Mutations in a minibinder against NADH-quinone oxidoreductase subunit E

The target was bacterial NADH-quinone oxidoreductase subunit E.

Target sequence: MLKNQTILPQASEMSTDPRLSKRLERMSENSAKLLHQFVSPAGIDEIDHWIAKYPPDEKQSAVLRALMVVQEENGYLTPETMDAVADYLDMPPIAVYEVSTFYNMYEHKPIGRHLINVCTNISCKLRGSSEVVNHLQKRLDVKLGETTSDGKYTLRSVECLGACVNAPMMQVDKDYHENLTPEKIDQVLEQYQ

Starting binder sequence: PSEFDRLFERLEAGEDVMTLLEQVLDHYERLEAENGSVSAAETARAMWLVRRLKARYEAEKRQ

This is the structural model for those sequences.
């Protein structure tokens, strides 16, 4: 990277100035705590595991997984949690915001205790996914993208859940429910608290 | 917009790194004094800017 062999990793003038070094250390200590405010030690370990898959100067390549960990533990992403991810990965916050809005699996507002994802790609639509969406909207009294008034379910559509041959299908949290009928949908909705 | 964003613009315009670093620290500490703590948003912006200042300083020193 740098050609100058006079780099002294511990002796930078910026880091050795007494007026500045202690003040910088305090900021750094506060910064190091940011992500830990929002993510459990286990979540931090998961993020670190993904960072380790990349060269040390490419920590930002873990951003997609880091955002998922934050969302799984907090329910959704806020500017505050995304700023903490940005700091942890040494990215400008705007770059993290752009990633989070480009991909549709990220939630930016409070969601219900359980997330319903209905497959609505063309193969699923040919097998009746529109009727599944209609049934869910009526049964839950919400539109796509909305959360039930009791906070129990958030209803979404997604392009693929990986099992289109068993359409119509949906995912509730991490559980797959396939070959849906109105009766089966009602039974599934009773399984969650 | 954050004052840290304005300080970053001044860094891009070529202002002295050490002068800007002191102003970053001054503003951060002013926020802490005024509010009791510094928000995640301001801390992340301040730290990102400090890292850019350190990189600029080390590059200038090395030529």
């Amino acid at each position: 990277m740098l050609k100058n062999q006079t780099i002294l990793p511990q002796a930078s003038e910026m880091s050795t100035d007494p007026r500045l070094s202690k003040r910088l250390e305090r900021m750094s200590e506060n910064s190091a705590k940011l992500l830990h405010q929002f993510v459990s030690p286990a979540g931090i370990d998961e993020i670190d595991h993904w960072i380790a898959k990349y060269p040390p100067d490419e920590k930002q390549s873990a951003v997609l997984r880091a955002l998922m960990v934050v969302q799984e533990e907090n329910g959704y992403l806020t500017p505050e949690t995304m700023d903490a991810v940005a700091d942890y990965l040494d990215m400008p916050p705007i770059a993290v915001y752009e990633v989070s809005t480009f991909y549709n699996m990220y939630e930016h507002k409070p969601i219900g205790r359980h997330l319903i994802n209905v497959c609505t790609n063309i193969s699923c639509k040919l097998r009746g996914s529109s009727e599944v969406v209609n049934h869910l909207q009526k049964r839950l009294d919400v539109k796509l993208g909305e959360t039930t008034s009791d906070g129990k379910y958030t209803l979404r559509s997604v392009e693929c859940l990986g099992a289109c041959v068993n359409a119509p299908m949906m995912q509730v949290d991490k559980d797959y429910h396939e070959n849906l009928t109105p009766e089966k949908i009602d039974q599934v909705l009773e399984q969650y608290q | 917009p954050s004052e840290f964003d304005r300080l970053f613009e001044r860094l891009e315009a070529g202002e002295d790194v050490m002068t800007l670093l002191e102003q970053v620290l001054d503003h951060y500490e002013r926020l802490e004094a005024e509010n009791g703590s510094v928000s995640a948003a301001e801390t992340a912006r301040a730290m990102w800017l400090v890292r850019r200042l350190k990189a600029r300083y080390e590059a200038e020193k090395r030529q």

All structures here were modeled, and every effect on binding is a prediction drawn from them, not a measurement.

The first mutant of the binder was Tyr28→Lys + Glu29→Lys + Glu58→Phe. In the second helix, Tyr28 lay against target Met27 and hydrogen-bonded to target Asn30, while Glu29 formed a salt bridge with target Arg23. Glu58, in the third helix, grazed target Ser12. Predicted affinity was much lower, and no reliable binding position emerged. Losing the ring and placing a positive charge beside Arg23 were both plausible causes.

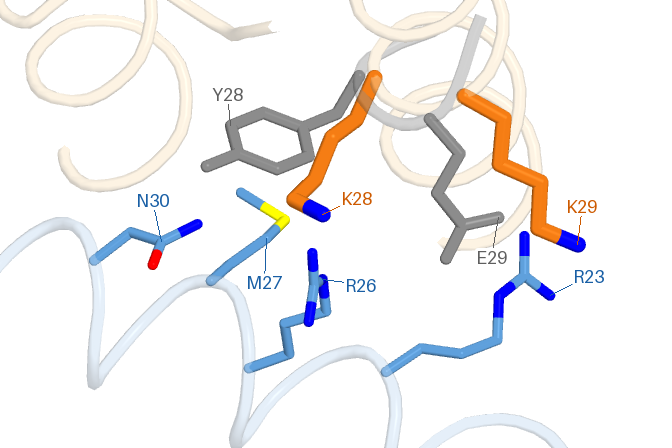
Tyr28→Lys + Glu29→Lys overlaid on the earlier pose near target Arg23, Met27 and Asn30, with old side chains gray, new ones orange and target residues blue. Here and below, any dashes link polar atoms that lie close in one sampled model; the discussion ignores those that don't recur across predictions.

Glu22→His + Leu25→Asp altered two second-helix residues touching target Leu20; Leu25 also met the target's Arg23, Leu24 and Met27. The pair was predicted to diminish binding greatly, leaving the pose uncertain. Burying a carboxylate in this largely hydrophobic patch was probably costly.

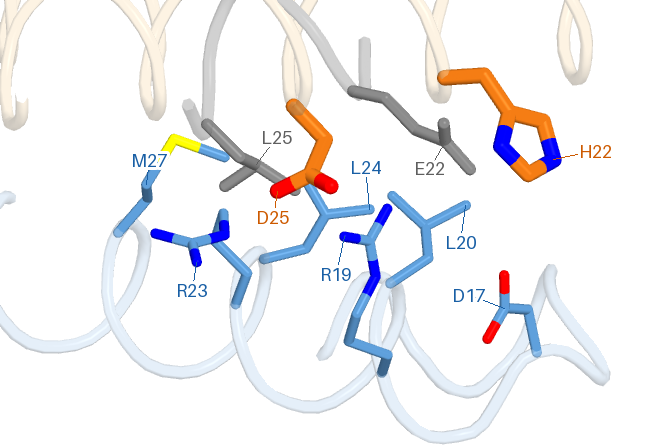
Glu22→His + Leu25→Asp with target Leu20, Arg23, Leu24 and Met27.

In Leu21→Val + Arg51→Ile, the original leucine rested on target Met14 and Leu24, and the third-helix arginine paired with target Asp87 and Asp90. This mutant was expected to be a far weaker binder and could not be placed reliably. Valine has less reach, and isoleucine cannot form salt bridges; either might have mattered.

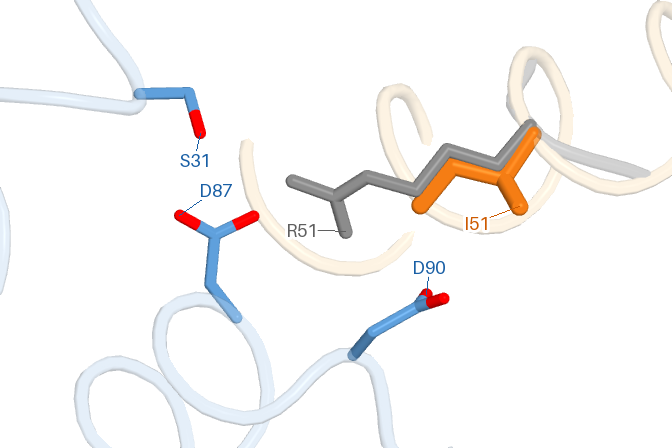
Arg51→Ile overlaid on the earlier pose near target Asp87 and Asp90.

Ala46→Ser + Met47→Glu changed neighbors in the third helix. Ala46 only brushed target Met27, whereas Met47 nestled against the target's Met27, Ser28 and Ser31. Predicted affinity fell sharply, with no dependable model of the complex. Glutamate likely made a poor substitute for a nonpolar side chain enclosed by the target.

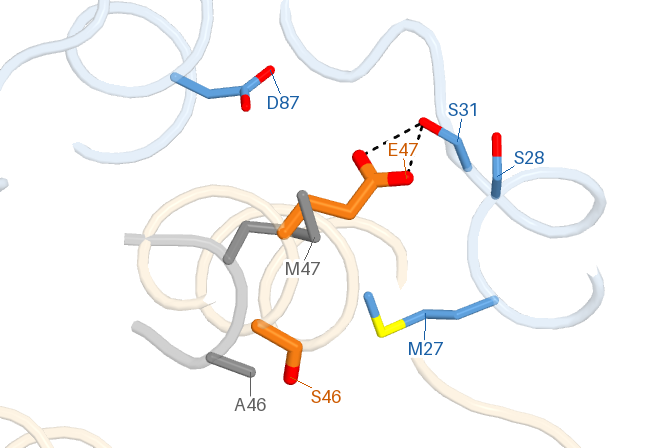
Ala46→Ser + Met47→Glu with target Met27, Ser28 and Ser31.

Glu32→Asp + Arg52→Glu involved two salt bridges, from Glu32 to target Arg26 and from Arg52 to target Asp90. The combination was predicted to boost binding and replaced the starting design as the running best. Asp32 kept its bridge, while Glu52 had no steady partner. Binder Arg45 gained a bridge to target Asp83 and binder Trp48 reached target Asp90, although binder Arg51 lost its bridge to target Asp87. The benefit may have come from this rearrangement, but could not be assigned to either mutation.

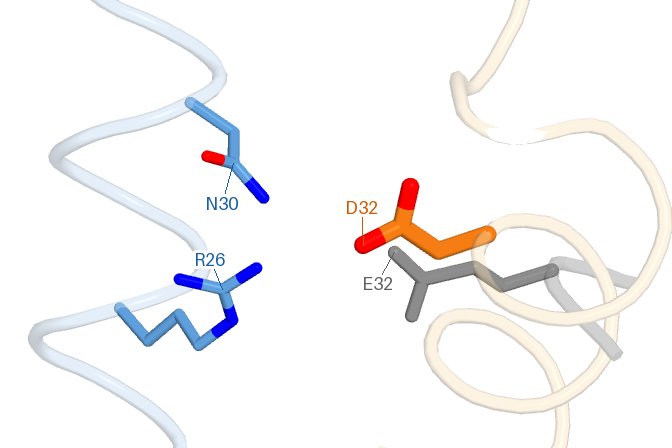
Glu32→Asp with target Arg26 and Asn30.

Next came Pro1→Met + Lys54→Met. The terminal proline had no lasting target contact, and Lys54, in the third helix, leaned on target Met14. Predicted affinity was far lower than for the running best. The binder shifted: Met54 now met target Leu20, and Met1 remained free. Despite new contacts elsewhere, binder Leu21 left target Met14 and Leu24, and binder Ala40 left target Glu80. That lost packing may have explained the decline, though the cause of the shift was unclear.

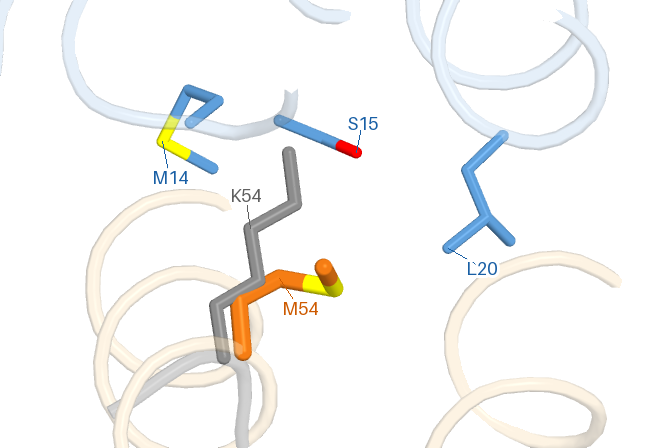
Lys54→Met, with the two designs superimposed, near target Met14 and Leu20.

Trp48→Tyr + Glu52→Arg + Lys61→Arg lay entirely in the third helix. Trp48 covered the target's Asp90, Met91 and Pro92 loop, while the other two had no steady contacts. The mutant was expected to be a stronger binder and became the running best. Tyr48 covered the same loop, Arg52 regained its bridge to target Asp90, and Arg61 grazed target Glu13. Binder Ala41 and Arg51 added hydrogen bonds involving backbone to target Asp83 and Asp87, respectively, and binder Leu25 packed against target Met27. A smaller ring and added positive charge plausibly suited this acidic edge, but their contributions were not separated.

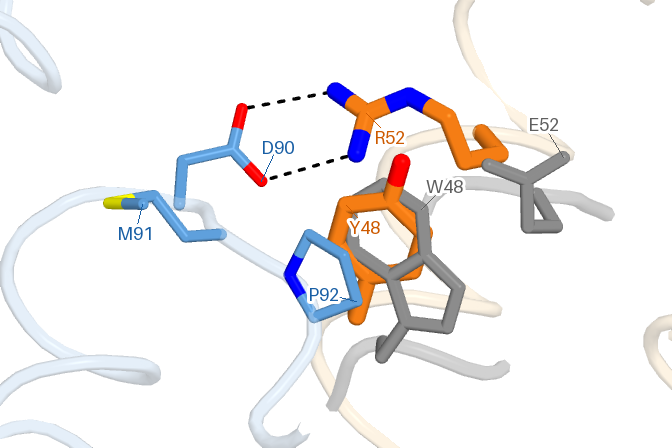
Trp48→Tyr + Glu52→Arg with target Asp90, Met91 and Pro92.

Thr19→Asp + Lys54→Met combined a second-helix position that had no steady contact with the lysine resting on target Met14. Predicted affinity was essentially unchanged, so the running best stood. Asp19 stayed free and Met54 touched target Ala11 and Met14, while binder Leu25 and Val50 each lost a hydrophobic contact. Methionine could apparently stand in for lysine's hydrocarbon stem here, so the earlier decline with Met54 probably depended on the accompanying mutation or background.

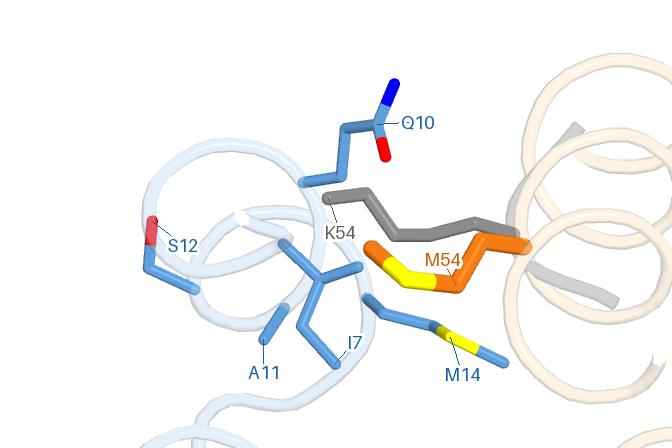
Lys54→Met with target Ala11 and Met14.

Ala40→Glu + Tyr48→Ala + Val50→Ala spanned the third helix. Ala40 sat against target Leu34 and Glu80, Tyr48 against the target's Asp90–Pro92 loop, and Val50 against target Leu24 and Met27. Together they were predicted to diminish binding severely, and no convincing pose remained. The mutant removed two packing side chains and brought an acid toward Glu80, any of which could have hurt.

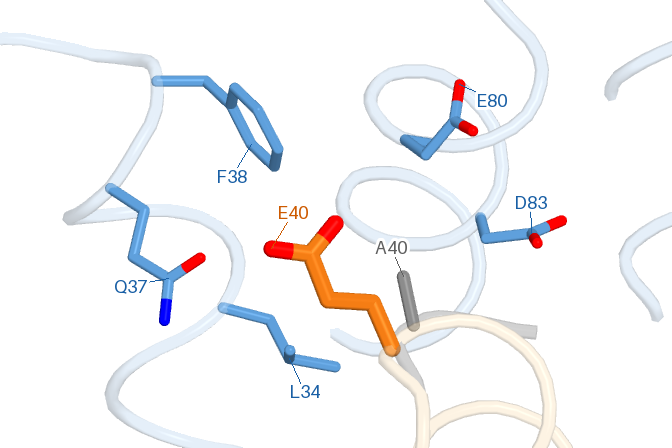
Ala40→Glu with target Leu34, Glu80 and Asp83.

Ala40→Arg + Arg61→Glu again replaced the alanine beside target Leu34 and Glu80, along with the arginine skimming target Glu13. A much weaker binder was expected, and its placement was uncertain. Position 40 may have lacked room for a long side chain of either charge, although Glu61 could also have repelled Glu13.

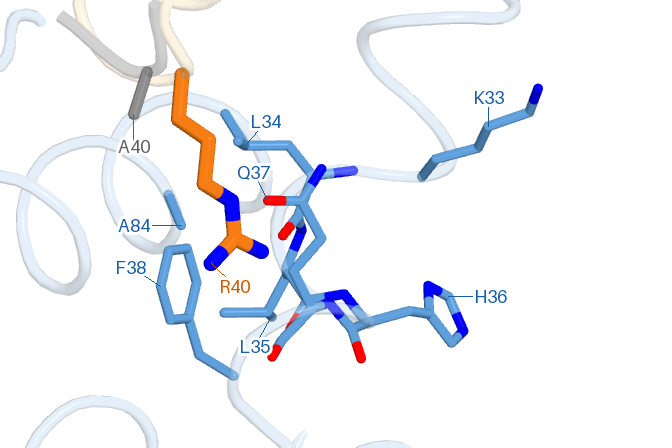
Ala40→Arg overlaid on the earlier pose near target Leu34, Gln37 and Phe38.

In Tyr28→Glu + Arg45→Glu, the tyrosine had contacted target Met27 and Asn30. The third-helix arginine had bridged to target Asp83, lain against target Pro93 and hydrogen-bonded to target Tyr97. Predicted affinity was much lower, without a trustworthy pose. Charge reversal beside Asp83 and loss of aromatic packing were both likely penalties.

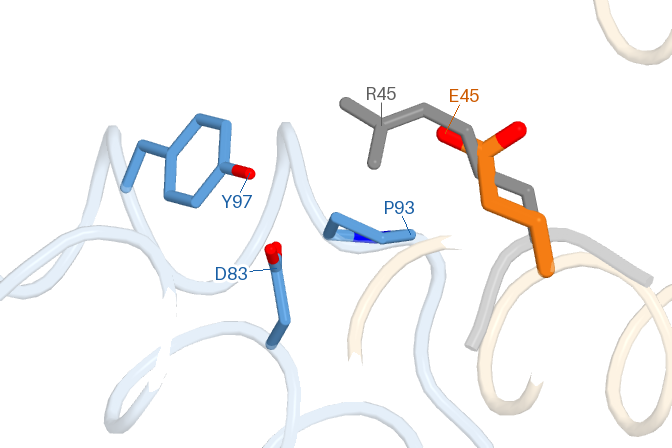
Arg45→Glu overlaid on the earlier pose near target Asp83, Pro93 and Tyr97.

Glu29→Asp + Arg52→Asn changed the binder's salt-bridge partners for target Arg23 and Asp90, respectively. Binding was predicted to stay about the same, and the running best was retained. Asp29 preserved its bridge, but Asn52 made no steady contact. Binder Leu25 gained a backbone hydrogen bond to target Arg23; two contacts with target Met27 and the hydrogen bond to target Tyr97 disappeared. A shorter acid seemed sufficient at 29, and the bridge from 52 seemed dispensable, as it had with Glu52.

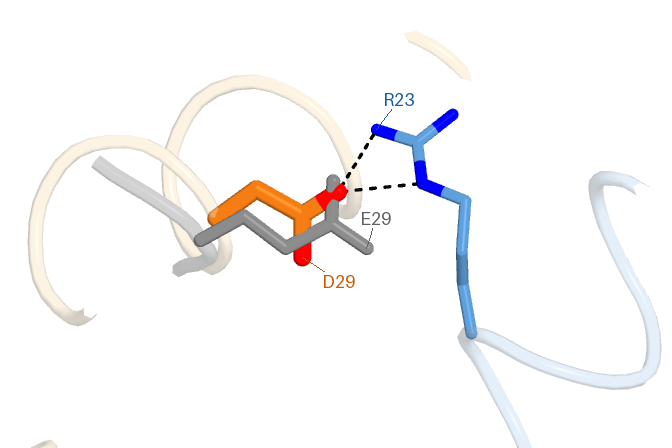
Glu29→Asp with target Arg23.

Glu22→Gln + Glu29→Lys replaced two second-helix acids. Glu22 by now only skirted target Arg19 and Arg23, whereas Glu29 was paired with Arg23. The mutant was expected to be a far weaker binder and found no reliable position. Both mutants carrying Lys29 had fared poorly while Asp29 was tolerated, suggesting that target Arg23 favored an acidic partner.

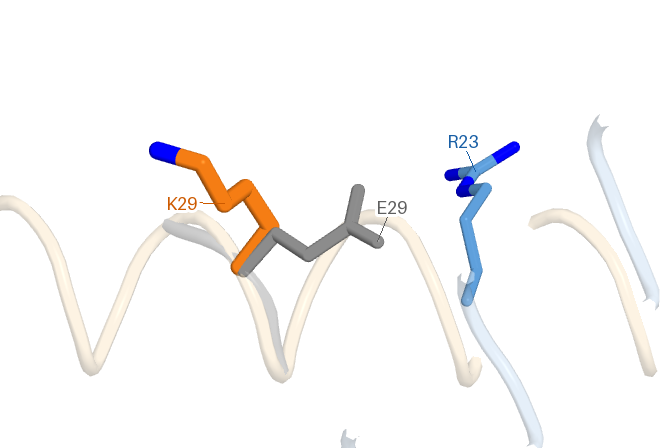
Glu29→Lys overlaid on the earlier pose near target Arg23.

Met18→His + Tyr28→Leu exchanged a second-helix methionine lightly touching target Met14 and Leu20, and the tyrosine at target Met27 and Asn30. Predicted affinity dropped steeply, and the complex was poorly defined. Leucine lacks tyrosine's ring and hydrogen-bonding hydroxyl, so hydrophobicity alone may not have sufficed, though a cost from His18 could not be excluded.

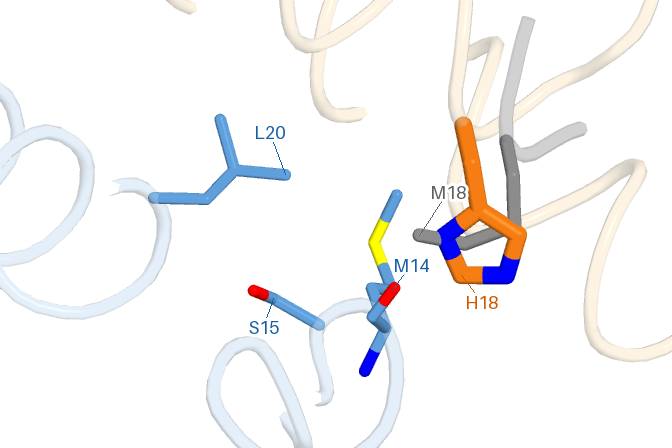
Met18→His with target Met14 and Leu20.

In Leu25→Ile + Met47→Gly, the leucine had touched target Arg23, Leu24 and Met27, and the methionine target Met27 and Ser31. The changes were predicted to diminish binding markedly. Ile25 kept the same partners, but Gly47 merely grazed target Asp87. Binder Ala41 and Arg45 lost their bonds to target Asp83, and Arg45 also left target Pro93. Glycine was the likelier cause, since it leaves a gap and can loosen a helix.

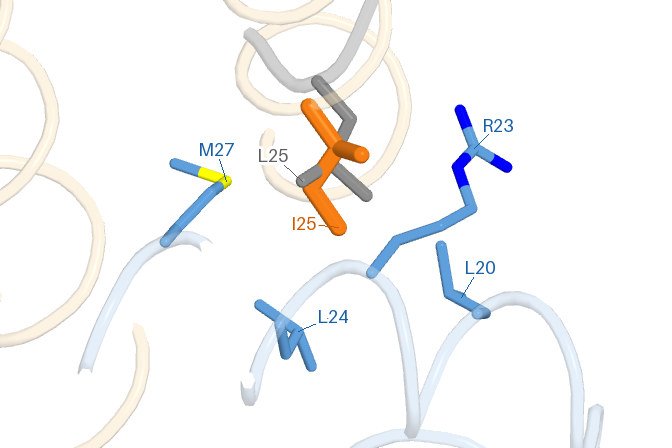
Leu25→Ile with target Arg23, Leu24 and Met27.

The best design overall carried Glu32→Asp + Trp48→Tyr + Lys61→Arg, with Arg52 restored. Its predicted affinity was much higher than that of the starting design, and its interface was modeled with confidence.

Final binder sequence: PSEFDRLFERLEAGEDVMTLLEQVLDHYERLDAENGSVSAAETARAMYLVRRLKARYEAERRQ

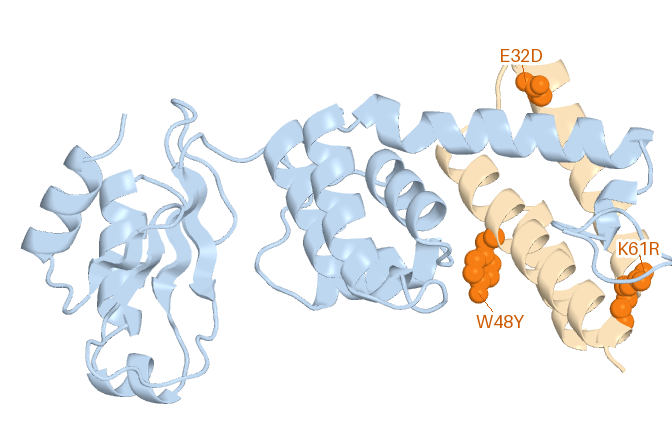
The final complex, with the target pale blue, the binder pale orange and side chains that differ from the start as orange spheres.

The predictions favored a binder with nonpolar side chains at 21, 25, 47 and 50 covering the target's Met14, Leu24 and Met27, tyrosine at 28 against target Met27 and Asn30, and an aromatic ring at 48 over the target's Asp90–Pro92 loop. Around this core they favored complementary charges: acids at binder 26, 29 and 32 facing target Arg23 and Arg26, and arginines at binder 45 and 51 facing target Asp83, Asp87 and Asp90. Binder position 52 appeared permissive, and 54 accepted methionine in one background. Changes to avoid were charging or hollowing out the core, replacing Tyr28, reversing the charge at 29 or 45, removing Arg51 and enlarging Ala40. Because every mutant combined mutations, these preferences remained inferences.